Side-chain replacements in an antibody Fv against a (2Fe-2S)-binding protein

The target is a (2Fe-2S)-binding protein from Sphingomonadales: MTHQSTIESFVAERRLRPICDACVGDYLGLRPEQVAAAANRMARQHALRRFEGRCSGCCTTRIVVEAPLP

The starting Fv, with its heavy chain (HC) and light chain (LC) each numbered sequentially, is: VH: QVQLVQSGAEVKKPGASVKVSCKASGYNFIFHRIHWVRQAPGQGLEWMGWINPYNGKTNYTQMFQGRVTMTRDTSISTAYMEVSRLRSDDTAVYYCARQSPYSNDPNGFDVWGKGTTVTVSS VL: QSALTQPPSASGSPGQSVTISCTGTSSDVGGGFGFSWYQQHPGKAPKLMIYEDSKRPSGVPDRFSGSKSGNTASLTVSGLQAEDEADYYCSSFGSNYTVVFGGGTKLTVL

Predicted complex (target, then binder):
């Protein structure tokens, strides 16, 4: 199981609620840089959206990820 | 349908242990924390702790530290809560609840089990 | 141990509005998240009625509304109906990273 596929599934389960790399990492037991590397690859592939916004995990404005719109 | 199905009522003597199960269905079990909440007869809700089913990490309230163990079996989408060294004041209904995926708040529980009555009597 | 303060009871007649208050200390709400509200009928599990101070889950009628000012949350039930007779609990997330419940309010419909 790759980190990328796990992150994609986790983000998809949160619907349209953006979450930052640190909060993804906290849940999945990954370092923020591991999440960032996977999230950047997925954003380039249009597998998720990556933007500055309010994190649904910590309520702080950060670079967040969200599942693509349907 | 998203649901949490709990094990049946238990009668225990002081000093024994009890283990309550909570089987999840209709969603991806490993990506949502499960909280345990108890309610003594005629009293309010008391938060006991949560488990992260992905990695088994737990967080217990101080009152239950050392007496409670929360575990899970991801192959059957089931969470467990065990209380040891039972006392009569542990008599309560024990609920499991899912931390909502629709809320930013860790205190928003959108799906609850029906509760498991545990009676501790001598 | 409950740390949020609610009145032990509240009442109203059918069609009226009732507001239930919920007040915490700074530590009770120090996690920086919002308040949630739960309804519990006798013998039943709690049901989430309000989350993030004022949001309603799908299926909760809009006559249930929530608000917050400082460390005090309010639940207002308008157009009171007999089935609204229940216990109501507020909840917050404390600075010690624990979920905190209020002591509960028994709402009676006269």
């Amino acid at each position: 199981m790759t980190h990328q596929s796990t992150i994609e599934s986790f983000v998809a389960e949160r619907r349209l609620r953006p979450i930052c790399d640190a909060c993804v990492g906290d849940y999945l037991g990954l370092r923020p840089e591991q999440v960032a590397a996977a999230a950047n690859r997925m954003a380039r592939q249009h597998a998720l959206r990556r933007f500055e916004g309010r994190c649904s995990g910590c309520c702080t404005t950060r670079i967040v990820v969200e599942a693509p719109l349907p | 349908q998203v649901q949490l199905v709990q094990s049946g009522a238990e009668v225990k003597k002081p000093g024994a242990s009890v283990k309550v199960s909570c089987k999840a269905s209709g969603y991806n079990f490993i990506f949502h924390r499960i909280h345990w909440v108890r309610q003594a007869p005629g009293q309010g809700l008391e938060w006991m702790g949560w488990i992260n089913p992905y990695n088994g990490k737990t967080n217990y309230t101080q009152m239950f530290q050392g007496r409670v163990t929360m575990t899970r079996d991801t192959s059957i989408s089931t969470a467990y809560m065990e209380v040891s060294r039972l006392r009569s004041d542990d008599t309560a209904v024990y609920y499991c609840a899912r931390q909502s995926p629709y809320s930013n708040d860790p205190n928003g529980f959108d799906v609850w089990g029906k509760g498991t009555t545990v009676t501790v009597s001598s | 141990q409950s740390a949020l303060t609610q009145p032990p009871s509240a009442s109203g007649s059918p069609g009226q509005s009732v507001t239930i208050s919920c007040t915490g200390t700074s530590s009770d709400v120090g996690g920086g998240f919002g308040f949630s509200w739960y309804q519990q009928h006798p013998g039943k599990a709690p049901k989430l009625m309000i989350y993030e101070d004022s949001k309603r889950p799908s299926g909760v009628p809009d006559r249930f509304s929530g608000s917050k000012s400082g460390n005090t949350a309010s639940l207002t039930v308008s157009g009171l109906q007999a089935e609204d007779e229940a216990d109501y609990y507020c909840s917050s997330f404390g600075s010690n990273y624990t979920v905190v419940f209020g002591g509960g309010t028994k709402l009676t419909v006269l």

All structures here are computer models, and all effects on binding are predicted from them, not measured.

1. HC F31W/R33V/Y54W is predicted to destabilize the complex severely. In the starting design, HC F31 lies against target T6, S9, F10, E13 and L28, while HC R33 and Y54 both meet target Y27. Tryptophans may be too bulky here, but the variant has no reliable pose to show this.

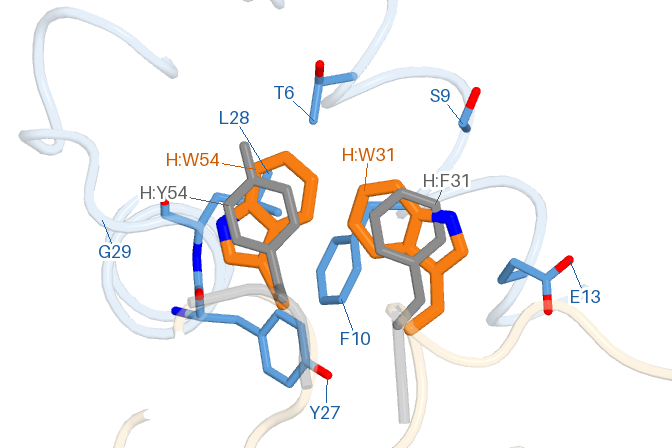
HC F31W/Y54W is overlaid on the earlier pose near target T6, F10, E13 and Y27, with old side chains gray, new ones orange and target residues blue. These views use one predicted model apiece and draw its polar contacts as dashes; some don't hold up in repeat predictions, and the text doesn't count them.

2. For HC Y54N/N104L, the prediction is strong destabilization. The replacements remove a ring resting on target T6, Y27 and L28 and an amide that hydrogen-bonds to target R17. Either loss could matter, and the new contacts are uncertain.

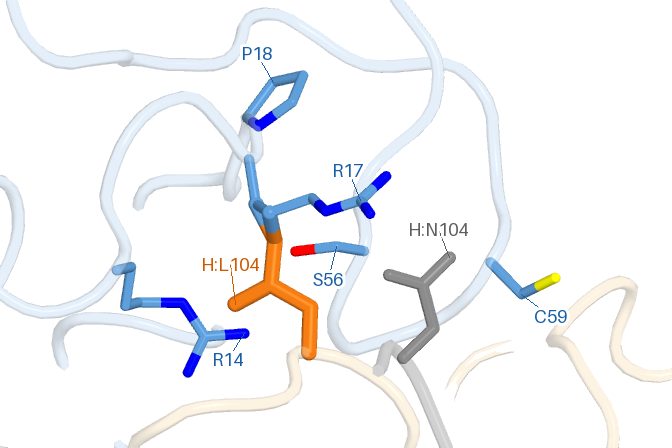
HC N104L is shown near target R14, R17 and S56.

3. HC H32Y with LC F33H is predicted to stabilize the complex, and this variant becomes the working design. The tyrosine keeps the hydrogen bonds to target E13 and Y27, and LC H33 sits against target C59 as phenylalanine did. HC Y102 trades its contacts with target R15 and R17 for packing on F10, R14 and I19, so the benefit may be indirect.

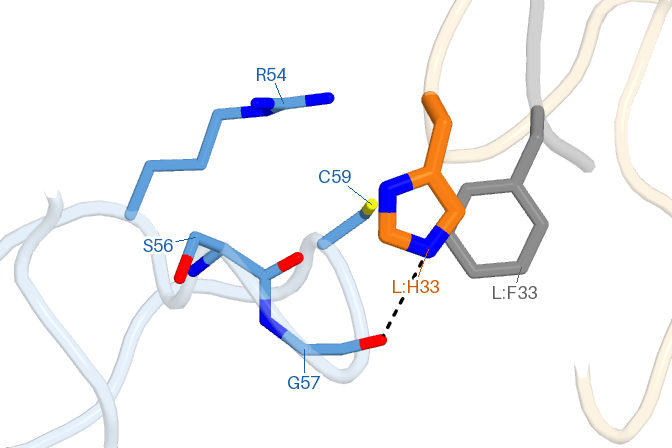
LC F33H is shown beside target R54, G57 and C59.

4. A large destabilization is predicted for HC F31S/Y102N/N107Q. Small polar groups replace the rings of HC F31 and Y102, which both contact target F10. Lost nonpolar packing is a plausible cause, although the variant cannot be placed with confidence.

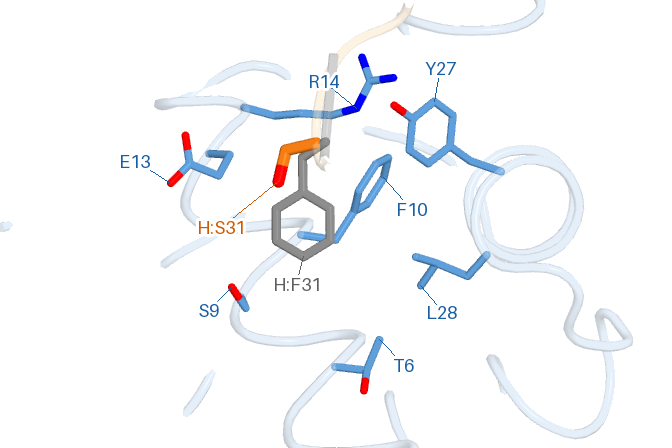
HC F31S is shown with target S9, F10 and E13.

5. HC S100D/S103Q is predicted to leave stability about unchanged and is not kept. HC position 100 has no lasting target contact as either residue. HC Q103 gives up serine's packing on target R14 but retains the bond to target R17, which uses the binder's backbone and needs no particular side chain.

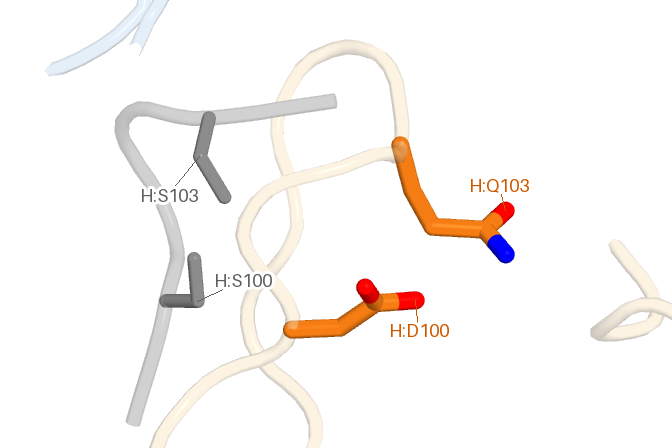
HC S100D/S103Q is shown with the old binder overlaid on the new pose and no target residue near enough to draw.

6. Combining HC R33F/Y102S with LC G32Y is predicted to destabilize the complex greatly. Serine is too small to cover the surface under HC Y102, and LC G32, whose backbone bonds to target R54, may have no room for a ring. Without a dependable pose, both explanations remain conjecture.

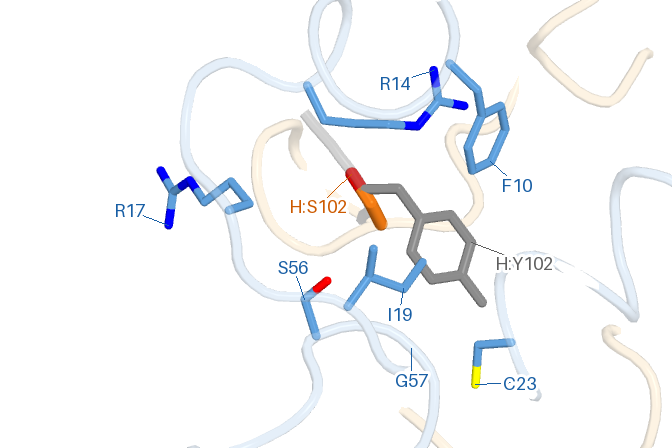
HC Y102S is shown among target F10, R14, I19 and S56.

7. HC I30V/N55R/N107Y is predicted to stabilize the complex and is carried forward. HC N55 only grazes target Y27, whereas the longer arginine hydrogen-bonds to the backbone of target D26 and lies against G29. HC Y107 turns a marginal contact with target R17 into packing, a common pairing of ring and arginine. HC V30 keeps its backbone bond to target Y27, so the other replacements seem likelier contributors, though none is tested alone.

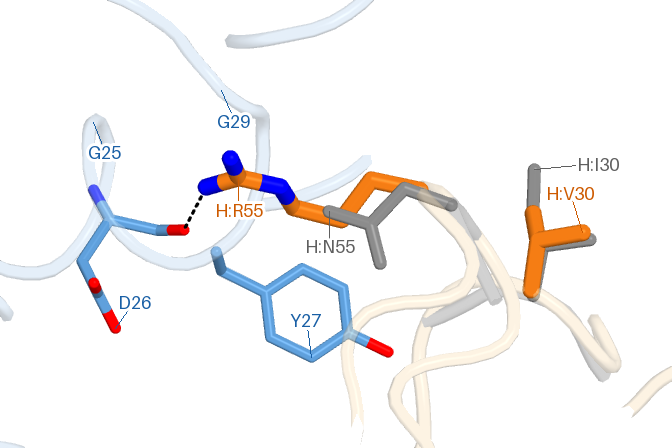
HC I30V/N55R is shown near target D26, Y27 and G29.

8. With HC R33Y/R55N/F109L, the model predicts destabilization. Restoring asparagine removes the HC R55 contacts with target D26 and G29, and the salt bridge from HC K57 to target D26 also disappears. HC Y33 still meets target Y27 and HC position 109 stays out of steady contact, making the reversion the leading suspect.

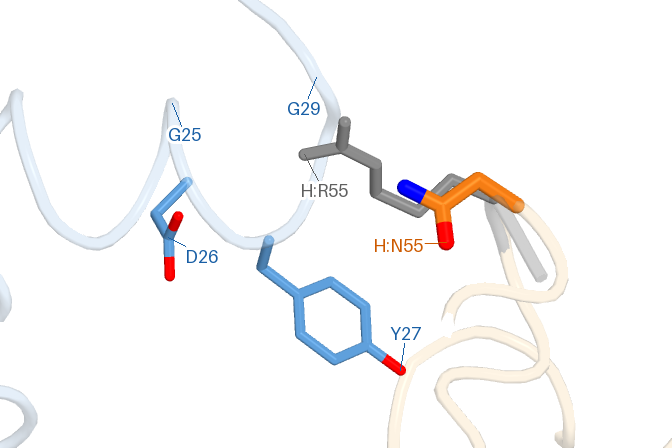
HC R55N is shown near target D26, Y27 and G29.

9. HC S103K with LC Y97P is predicted to destabilize the complex. Lysine only brushes target L16 and R17, where serine fits closely, perhaps because a positive charge suits this arginine-rich loop poorly. Hydrogen bonds from LC Y97 and H33 to the backbone of target G57 are lost too.

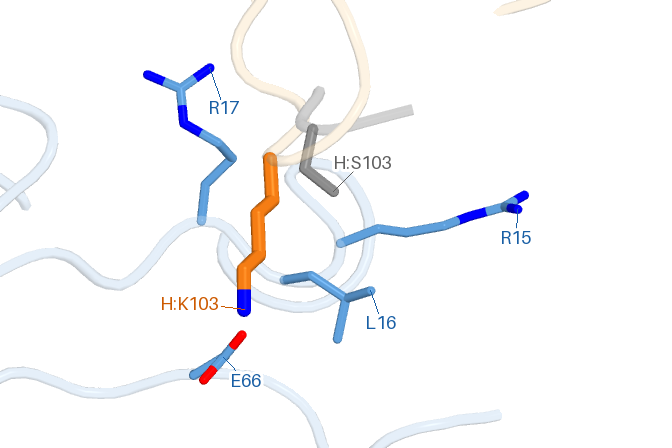
HC S103K is shown beside target R15, L16 and R17.

10. The single replacement HC P101W is predicted to stabilize the complex and joins the working design. Proline rests on target R14, while tryptophan reaches target F10, L16 and Y27 and pairs its backbone with that of R17. The broad indole ring probably fills a hydrophobic patch that proline cannot span.

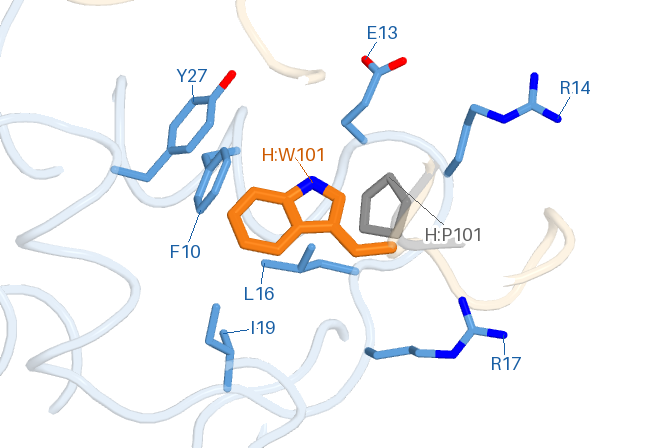
HC P101W is shown among target F10, L16, R17 and Y27.

11. Destabilization is predicted for HC Y32Q with LC Y51W. HC Q32 retains the backbone bond to target Y27, and LC position 51, in the framework, remains at the fringe of target R17. However, the salt bridge from LC E52 to that arginine is lost, possibly disturbed by its larger neighbour.

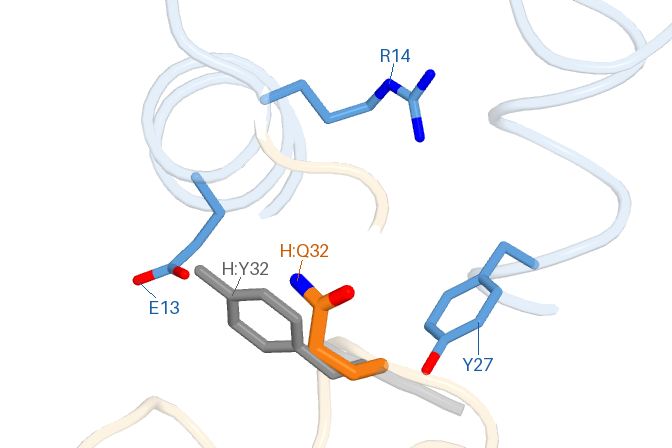
HC Y32Q is shown with target E13, R14 and Y27.

12. HC N28T/Y54F is predicted to stabilize the complex, and both replacements are kept. Threonine hydrogen-bonds to target E13, which asparagine hardly reaches. Phenylalanine preserves the packing on target T6, Y27 and L28, suggesting that the hydroxyl is dispensable there. HC N104 and D105 also gain contacts with target R14, so the benefit cannot be assigned to one site.

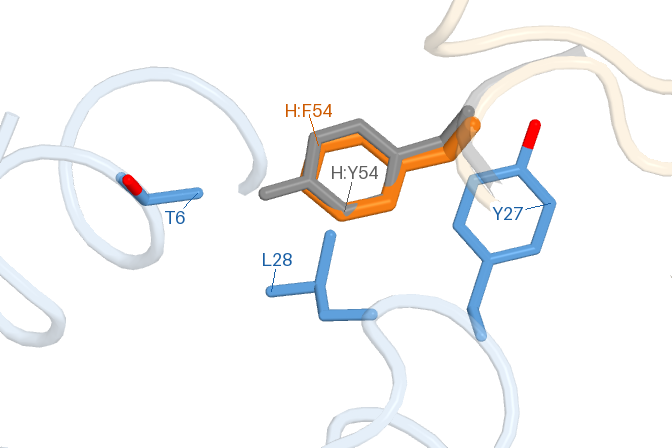
HC Y54F is shown beside target T6, Y27 and L28.

13. Pairing HC Y102Q with LC G31Y is predicted to destabilize the complex. HC Y102 now lies along target E13 to L16 and hydrogen-bonds to the backbone of target F10, whereas glutamine makes only glancing contacts. HC W101 also loses target F10 and L16, hinting that the adjacent rings support each other. LC Y31 merely skims target C58 and C59.

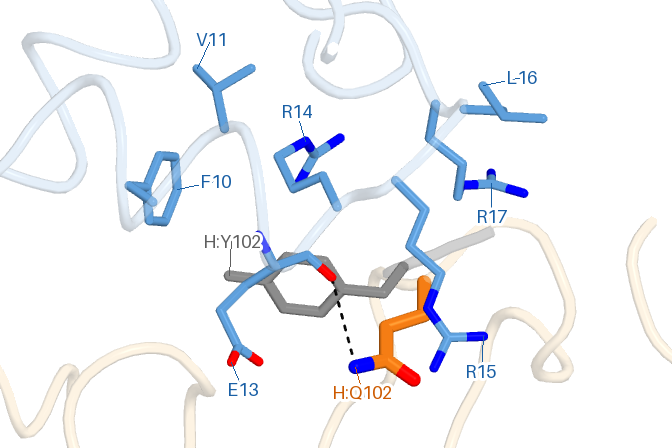
HC Y102Q is shown near target F10 and E13 to R17.

14. HC R33Y/Y102F has a destabilizing predicted effect. HC Y33 maintains contact with target Y27. Lacking a hydroxyl, HC F102 loses the bond to target F10 and packs only on E13 and R14. That hydroxyl may position the binder's loop, but HC R33Y, also present in variant 8, could share the blame.

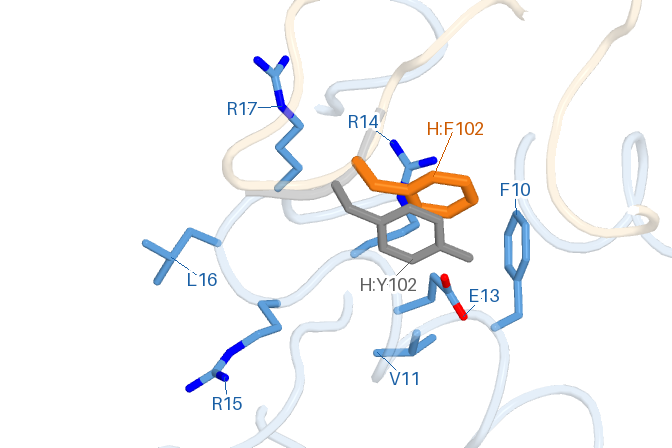
HC Y102F is shown near target F10 and E13 to R17.

15. HC F31L/R33S with LC Y97F is predicted to destabilize the complex sharply, and no trustworthy pose emerges. Leucine may fit target S9, F10 and E13 less well than a flat ring, and serine may fall short of target Y27.

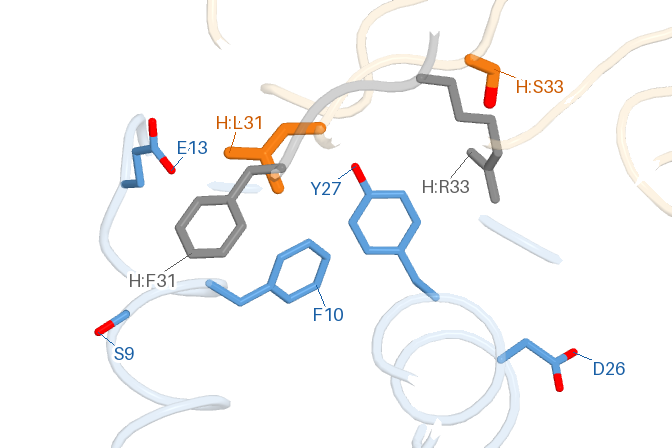
HC F31L/R33S is shown with target S9, F10, E13 and Y27.

16. On its own, LC Y97F is predicted to destabilize the complex, though less than variant 15, which implicates the HC replacements there. Phenylalanine settles against target G57, which tyrosine only brushes, so local contacts do not explain the result. The cost may lie farther off, where HC W101 and S103 lose packing on target L16 and R15, respectively.

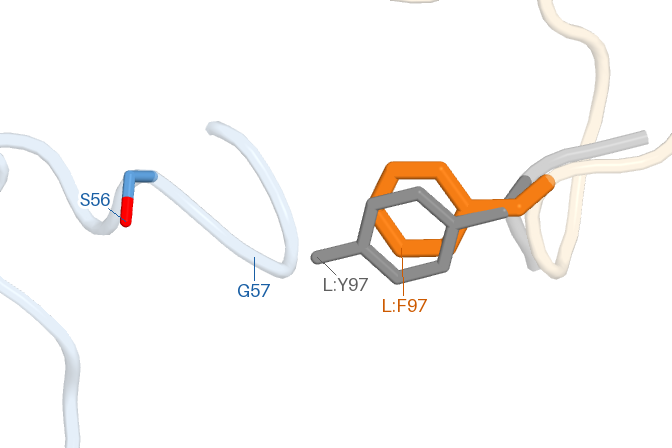
LC Y97F is shown beside target S56 and G57.

17. The prediction for HC W101Y/Y107N is a destabilized complex. HC Y101 meets target R14 instead of F10, L16 and Y27, much as proline did, and HC Y102 loses its bond to target F10. Since HC N107 still contacts target R17, the smaller ring at HC position 101 is the likelier cause.

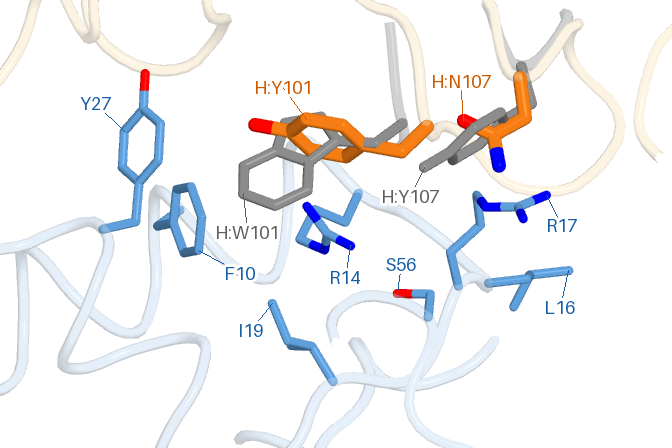
HC W101Y/Y107N is shown among target F10, R14, L16, R17 and Y27.

18. HC Y32N is predicted to destabilize the complex. The backbone bond to target Y27 survives, but packing on target E13 does not, and HC W101 shifts from target F10 and L16 to R14. A large ring at HC position 32 may help organize this region, consistent with tyrosine also being favored in the mixed comparisons with histidine and glutamine.

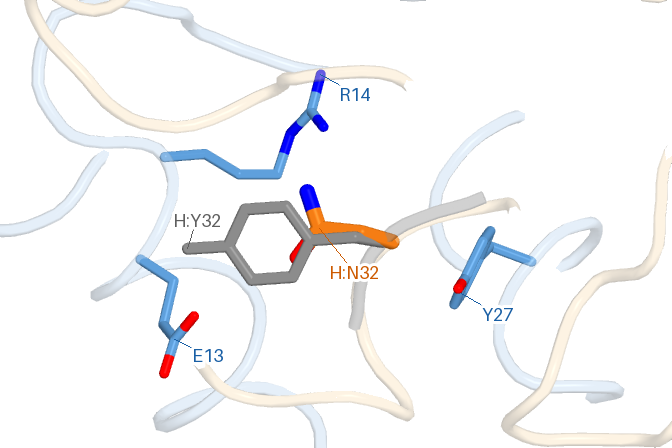
HC Y32N is shown with target E13, R14 and Y27.

The best design overall is variant 12. It carries HC N28T/I30V/H32Y/Y54F/N55R/P101W/N107Y and LC F33H, which together are predicted to stabilize the complex greatly relative to the start, with a confidently modelled interface.

Its sequence is: VH: QVQLVQSGAEVKKPGASVKVSCKASGYTFVFYRIHWVRQAPGQGLEWMGWINPFRGKTNYTQMFQGRVTMTRDTSISTAYMEVSRLRSDDTAVYYCARQSWYSNDPYGFDVWGKGTTVTVSS VL: QSALTQPPSASGSPGQSVTISCTGTSSDVGGGHGFSWYQQHPGKAPKLMIYEDSKRPSGVPDRFSGSKSGNTASLTVSGLQAEDEADYYCSSFGSNYTVVFGGGTKLTVL

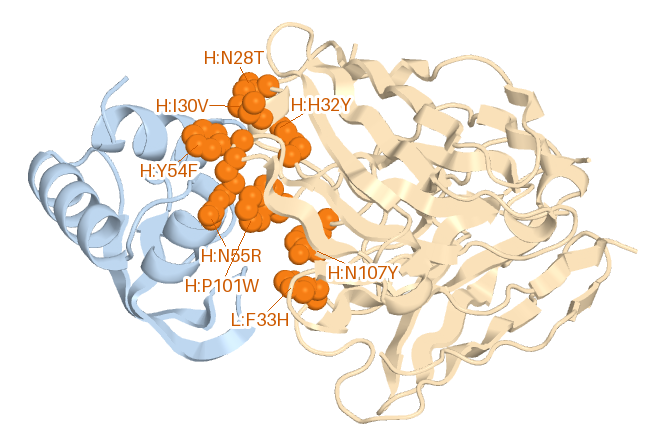
The whole final complex is shown with the target pale blue, the binder pale orange and side chains that differ from the start as orange spheres.

For this target, the predictions favor an aromatic core. The clearest cases are tryptophan at HC 101, spanning target F10, L16 and Y27, and tyrosine at HC 32, against target E13. Combined replacements also support phenylalanine at HC 31, phenylalanine or tyrosine at HC 54, and tyrosine at HC 102, where the hydroxyl reaches the target backbone.

Around that core, the favored design matches polar groups to the target's charges. HC T28 bonds to target E13, HC R55 and K57 engage target D26, and HC D105 and LC E52 form salt bridges with target R14 and R17, respectively. HC Y107 also lies against target R17.

The predictions argue against shrinking the core rings or replacing LC Y97, despite its faint contact. Lysine at HC 103 and replacements of HC R33 also look unfavorable, though these appear only alongside other changes.